Student: A tryptophan sits in a loop of this bacterial VOC domain-containing protein, right where a helical minibinder meets it. How does the binder approach that ring and its surroundings?

The target sequence: MKTLELSTCFITERVDACREFYQRHFLAEALFDCGWYLNLRFPHSTLSLQFMHPQEGMPSFSGEGIMLNFKVDDVDAEHARLTQEGLEVFMPLEDHPWGDRGFSIIDPIGISLYLYSEREPHEEFKPYFKA

The starting binder: MTASEFLEKLAELLQKSKSLKEFKKKMQELIAENGEGDFDEEAREIIDALQRIKNPQAFMQYLSRKIREYRR

The two are predicted to dock like this:
Amino acid sequence: MKTLELSTCFITERVDACREFYQRHFLAEALFDCGWYLNLRFPHSTLSLQFMHPQEGMPSFSGEGIMLNFKVDDVDAEHARLTQEGLEVFMPLEDHPWGDRGFSIIDPIGISLYLYSEREPHEEFKPYFKA
Amino acid sequence: MTASEFLEKLAELLQKSKSLKEFKKKMQELIAENGEGDFDEEAREIIDALQRIKNPQAFMQYLSRKIREYRR
């Protein structure tokens, strides 16, 4: 199998809140938006994220057990900007021994968003990196 | 009706619909209002695909992609 793309769709009543949040804070642009189905693309990438109102028989996403990781050029700049825009940081900005510097925020439906930039891993963690 | 004309009408119906169920009802009415021979071959292929797709997300991903493709 050759996988050409992967995208995710979250089932939620709060499509409007997600639209506003990602467009404002992540500068996402709608590839498609009919109000109850939304496909967003992030700038300078092919990465996309979808939101849809529950259709008959579909449960809404509960907000638990998911983390989306956003590798960014300058995590310090994004942290300063997003906090100035009023977002509450959930996990504080710091260097981690496994080789990144990052912080987290929570989106309107409870998704944990981890934003980070790469750093050198500590020697004790280097053996765990495989391919 | 060409595939492009059909997809534009479907895009209009999406804006007027609050759920996939409501949209599918309006889409079936649009198809029924037109004779089978009124659709070109590409439109008939799109209709056949939409009628086969059961999963709501897969349906919307297919439909939205077709609308985007024919608007170029």

Tutor: The tryptophan is the target's W36. The binder's L14, L20 and M60 lie against it, and S17 makes a backbone hydrogen bond to it. Nearby, the target's F32 sits on a strand, touched by the binder's L14, M60, S64 and I67. Every structure and binding effect here is a computer prediction, not a measurement.

Student: The first trial is S64M, in the binder's fourth helix. What happens?

Tutor: Predicted binding is much weaker. The small serine rests against the target's F32, whereas with methionine the model finds no reliable placement for the binder. There may be too little room for a long side chain. The starting design remains the current lead.

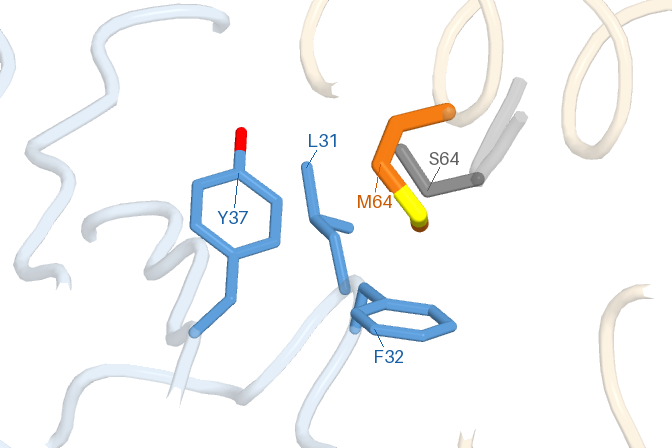
S64M beside the target's L31, F32 and Y37, with the old side chain gray, the new one orange and target residues blue. Here and below, any dashes link polar atoms that lie close in one sampled model; the text goes by what most predictions agree on, which may be fewer bonds.

Student: What about R68N, further along that helix?

Tutor: Predicted affinity is higher, and this becomes the current lead. Arginine puts a positive charge near the target's R41, while neutral asparagine hydrogen-bonds to the backbone of the target's L31. Relief from repulsion is a plausible cause. Elsewhere, the binder's Q61 gains a hydrogen bond to the target's Q50, and the binder's K21 loses its salt bridge to E56.

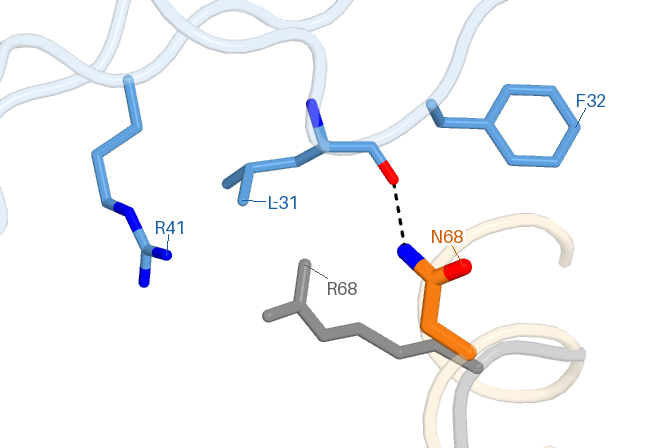
R68N with the target's L31, F32 and R41.

Student: And S64T?

Tutor: It is inferior by the score, so serine stays. Threonine reaches the target's Y37 as well as F32, and the K21 salt bridge returns. However, the binder's I67 leaves F32 and N68 loses its hydrogen bond. In this design, the extra methyl group may nudge the helix out of position.

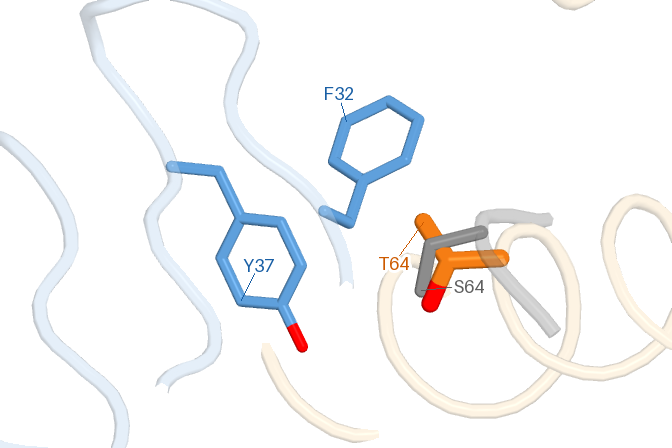
S64T with the target's F32 and Y37.

Student: How does L14A, in the first helix, fare?

Tutor: Predicted binding is stronger, and the change is kept. Leucine touches the target's F32, C34 and W36. Alanine retains C34 and makes a backbone hydrogen bond to W36. The binder's Q15 also settles against C34, M60 gains contact with F32, and Q61 hydrogen-bonds to the target's S7. A smaller side chain probably lets the helix approach the tryptophan loop more closely.

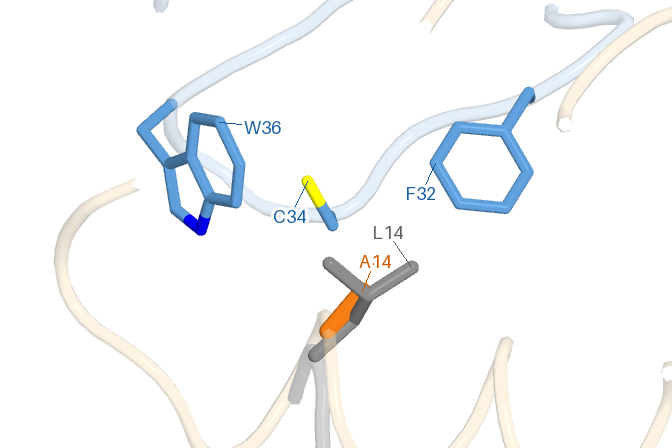
L14A with the target's F32, C34 and W36.

Student: What do Q15A and D40S do together?

Tutor: Predicted affinity is essentially unchanged, and neither is adopted. Alanine only grazes the target's C34, where glutamine sits against it, so that contact appears dispensable. Binder position 40, in a loop, has no lasting contact with the target either way.

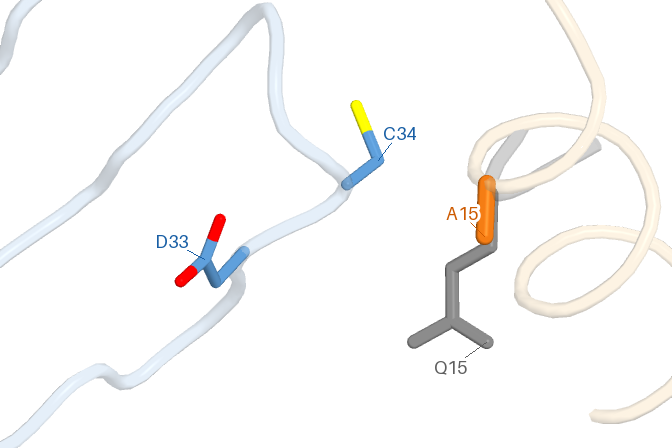
Q15A with the target's D33 and C34.

Student: Next is L20I with M60F.

Tutor: The pair is far inferior by the score, with no dependable bound arrangement. In the current lead, L20 on the second helix touches the target's W36 and makes a backbone hydrogen bond to Q55. M60 nestles among the target's F32, W36, Y37 and M52. A rigid ring may not fit where flexible methionine does, but isoleucine's branching could also be responsible.

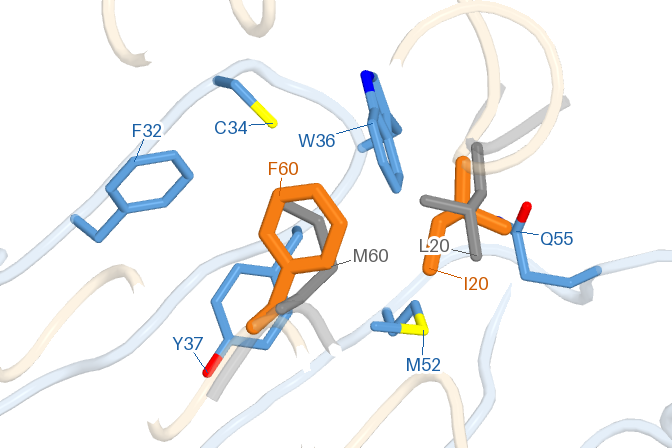
M60F and L20I with the target's F32, W36, Y37, M52 and Q55.

Student: And M60R with N68L?

Tutor: Predicted affinity is much lower, and again the binder has no trustworthy placement. Arginine would bring a charge into methionine's hydrophobic surroundings, which is usually costly. Leucine also cannot make asparagine's side-chain hydrogen bond to the target's L31. The two effects cannot be separated, and both changes are dropped.

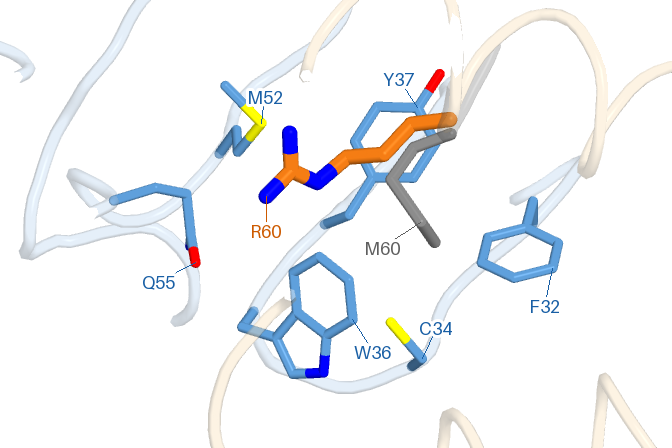
M60R with the target's F32, W36, Y37 and M52.

Student: What comes of S19N with L20F?

Tutor: This design is superior by the score and becomes the current lead. Loop position 19 only brushes the target's W36 and Q55, before and after. F20 keeps the W36 contact and the backbone hydrogen bond to Q55, and now lies against Q55 too. The binder's F23 gains contact with W36, Q57 reaches the target's M52, and Q15 hydrogen-bonds to the backbone of the target's D33. A broader aromatic surface beside the tryptophan could explain the gain, although neither change is tested alone.

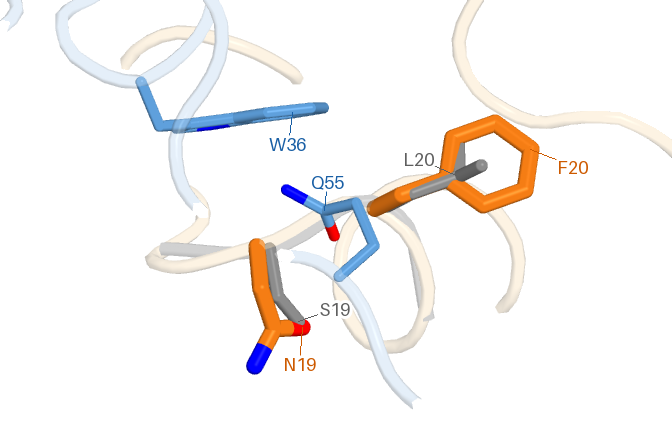
L20F and S19N with the target's W36 and Q55.

Student: How about A14P with M60Q?

Tutor: These make predicted binding far weaker, leaving no convincing complex. A14 sits against the target's F32 and C34, with its backbone bonded to W36, and proline could distort that stretch of helix. Glutamine is about methionine's length but puts a polar amide among the target's aromatic rings. Either could do the damage, and neither is kept.

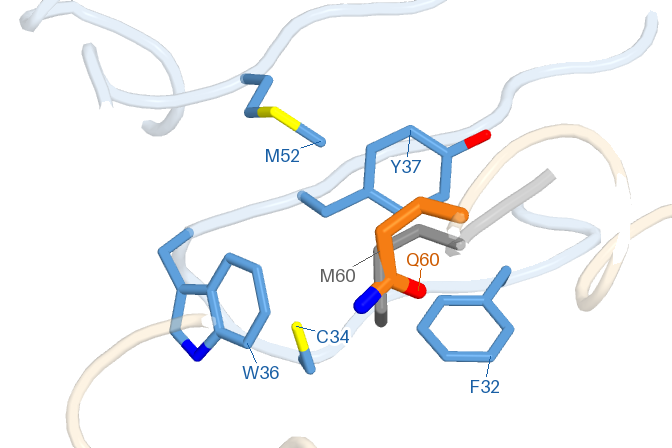
M60Q with the target's F32, C34, W36, Y37 and M52.

Student: What of K18Y with R65K?

Tutor: The score hardly distinguishes this from the current lead, which stands. Tyrosine at loop position 18 only skims the target's W36, as lysine does. At binder position 65, lysine preserves arginine's salt bridge with the target's E5, so the interface changes little.

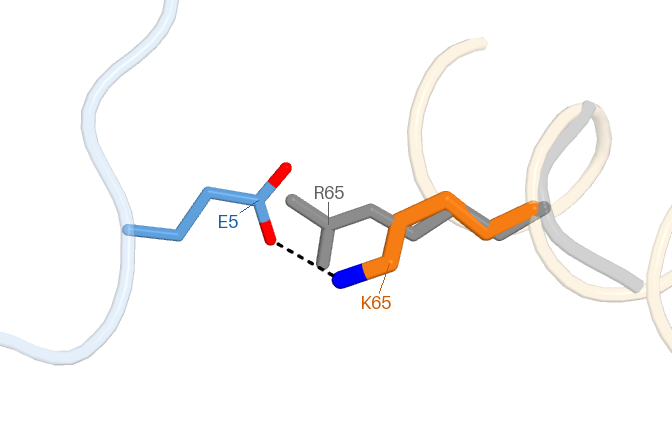
R65K with the target's E5.

Student: Then A11S, in the first helix?

Tutor: Predicted binding is about the same, so alanine remains. Both residues have only glancing contact with the target's F32. The binder's Q15 loses its hydrogen bond to the target's D33 at no evident cost, suggesting that bond contributes little.

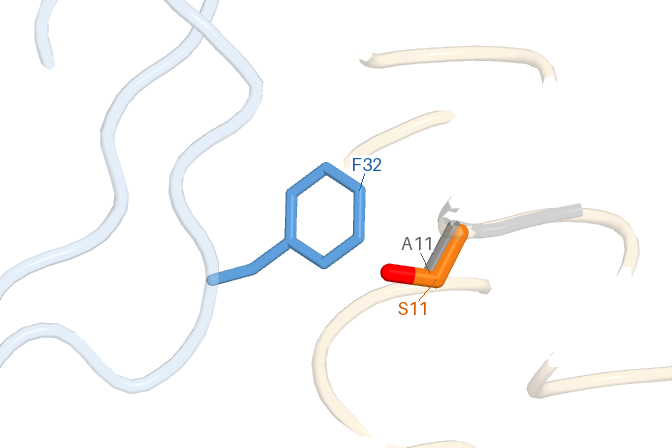
A11S with the target's F32.

Student: What happens with A14N and F23L?

Tutor: Predicted affinity is far lower, and the pair is discarded. Leucine at 23 still touches the target's W36. Asparagine at 14 keeps C34 but loses F32 and the backbone hydrogen bond to W36. The binder's Q15 also lets go of C34 and D33, and Q61 loses its bond to the target's S7. The losses cluster around position 14, hinting that asparagine crowds the loop, though F23L may contribute.

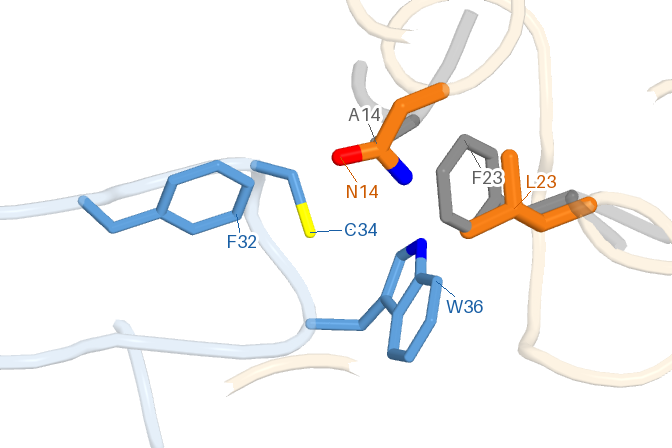
A14N and F23L with the target's F32, C34 and W36.

Student: And A11V?

Tutor: It leaves predicted affinity about level and is not adopted. Valine, like alanine, hardly reaches the target's F32. The binder's L63 picks up contact with that ring, while R65 loses its salt bridge to the target's E5. Position 11 seems peripheral enough to accept various small residues.

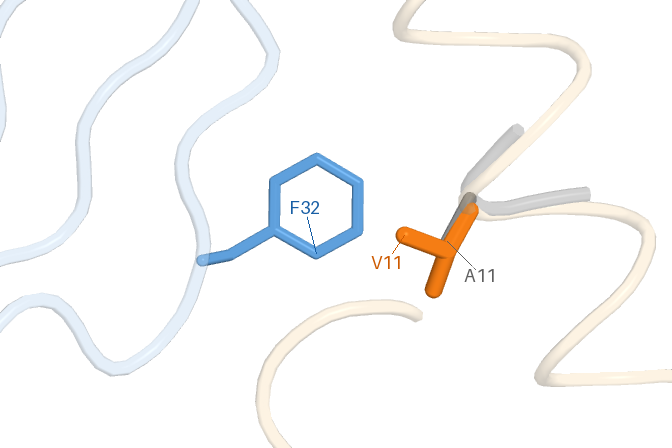
A11V with the target's F32.

Student: What does F23V do, in the second helix?

Tutor: It is comparable by the score, so phenylalanine stays. Valine still touches the target's W36. The binder's A11 and L63 come against F32, while M60 loses the target's M52. Position 23 apparently needs no aromatic ring, which adds to the suspicion that A14N causes the drop seen alongside F23L.

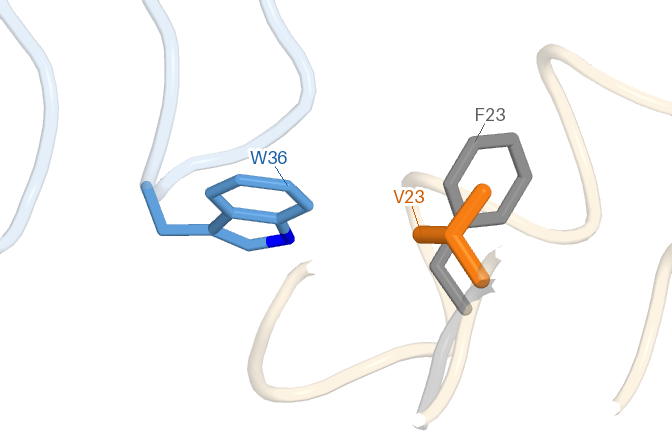
F23V with the target's W36.

Student: How does N68E compare?

Tutor: Predicted binding shows no real change, and asparagine is retained. Glutamate still rests on the target's L31 but lacks the hydrogen bond to its backbone, and it forms no salt bridge with R41. This suggests that the benefit of R68N lies more in removing arginine than in making that bond.

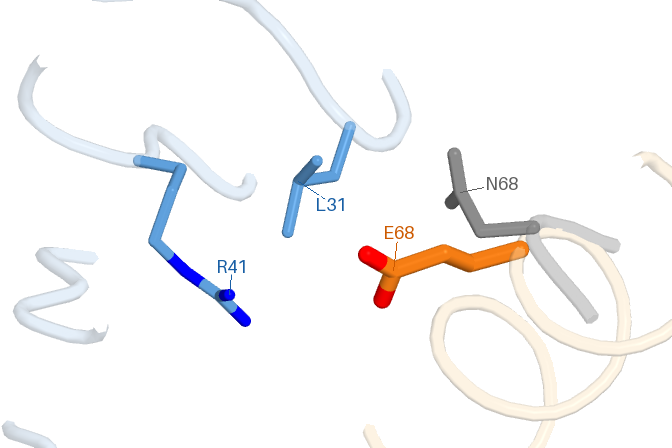
N68E with the target's L31 and R41.

Student: What about Q57V with S64T?

Tutor: Together they give higher predicted affinity and form the current lead. Valine keeps glutamine's contacts with the target's C9 and M52 but gives up the hydrogen bond to Q50. A compact nonpolar residue plausibly suits those sulfur-containing neighbors. S64, which by now hydrogen-bonds to the target's N39 and touches F32, becomes a threonine nestled against L31, F32 and N39. The binder's R65 loses its salt bridge.

S64T alone is unfavorable in the earlier design, so either valine outweighs a penalty or threonine fits better in the altered interface. This trial cannot tell which.

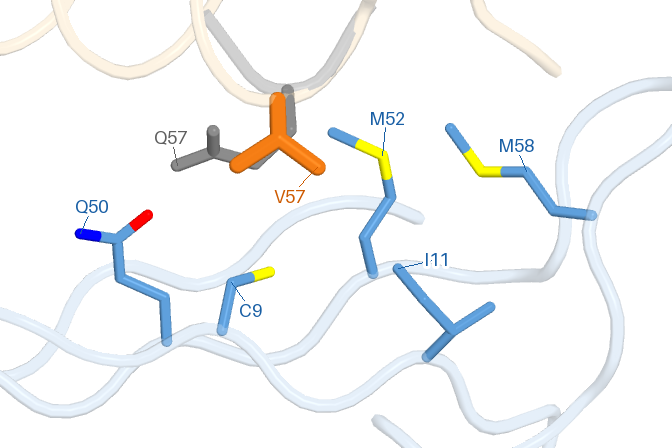
Q57V with the target's C9, I11, Q50, M52 and M58.

Student: And M60I with I67W?

Tutor: Predicted binding becomes much weaker, with no credible docking, so both are rejected. Isoleucine is hydrophobic but shorter than methionine and branched near the backbone, and may not span the target's F32, W36, Y37 and M52. Tryptophan adds considerable bulk where I67 meets F32. The blame could lie with either.

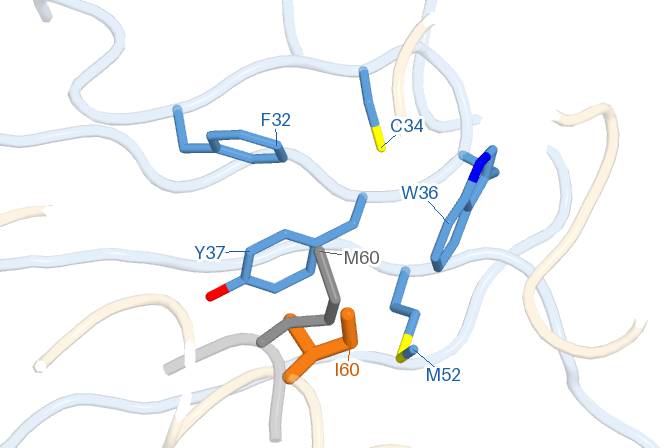
M60I with the target's F32, W36, Y37 and M52.

Student: What does S4A do?

Tutor: Predicted affinity stays much the same, and the change is not carried forward. This position, early in the binder's first helix, makes no persistent contact with the target as serine or alanine.

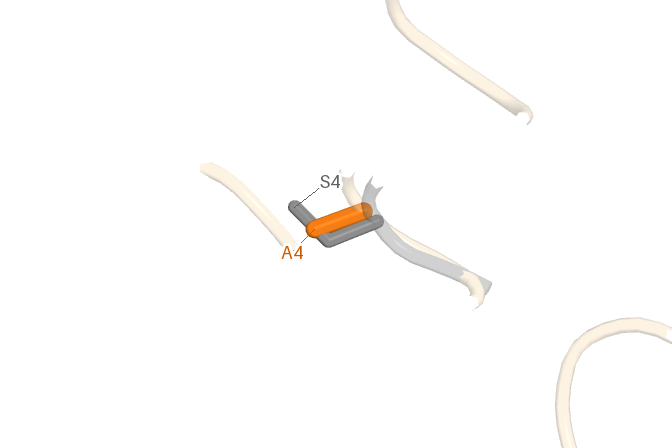
S4A, with no target residue near enough to be drawn.

Student: Which design comes out best overall?

Tutor: The one carrying L14A, S19N, L20F, Q57V, S64T and R68N. Its predicted binding is much stronger than the starting design's, and its interface is modelled with confidence.

Its sequence is: MTASEFLEKLAELAQKSKNFKEFKKKMQELIAENGEGDFDEEAREIIDALQRIKNPVAFMQYLTRKINEYRR

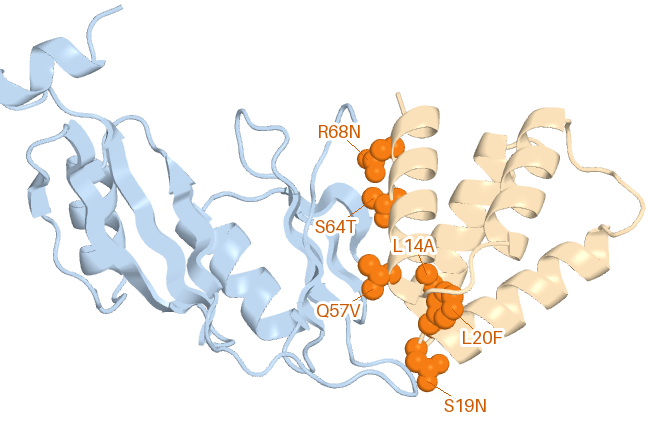
The whole final complex, with the target pale blue, the binder pale orange and side chains that differ from the start shown as orange spheres.

Student: So what does this target want from a binder?

Tutor: The predictions favor close, mostly nonpolar packing around the target's W36 and F32. At the tryptophan, they favor a small alanine at binder position 14, backbone hydrogen bonds from 14 and 17, and a hydrophobic residue at 23. Phenylalanine at 20, gained together with S19N, covers both W36 and the target's Q55.

At binder position 60 they favor methionine, lying among the target's F32, W36, Y37 and M52. Every design that replaces it fares far worse, although each also carries a second change. Along the same helix, P56 and V57 cover the target's M52, Q61 hydrogen-bonds to Q50, and I67 rests on F32. Position 64 suits a small residue, with threonine favored only in the later design alongside V57. Position 68 accepts asparagine or glutamate, while the binder's 4, 11, 15, 18, 40 and 65 tolerate the changes tried.

The predictions argue against a long side chain at 64, a positive charge facing the target's R41 and, less certainly, anything bulky or helix-distorting at 14.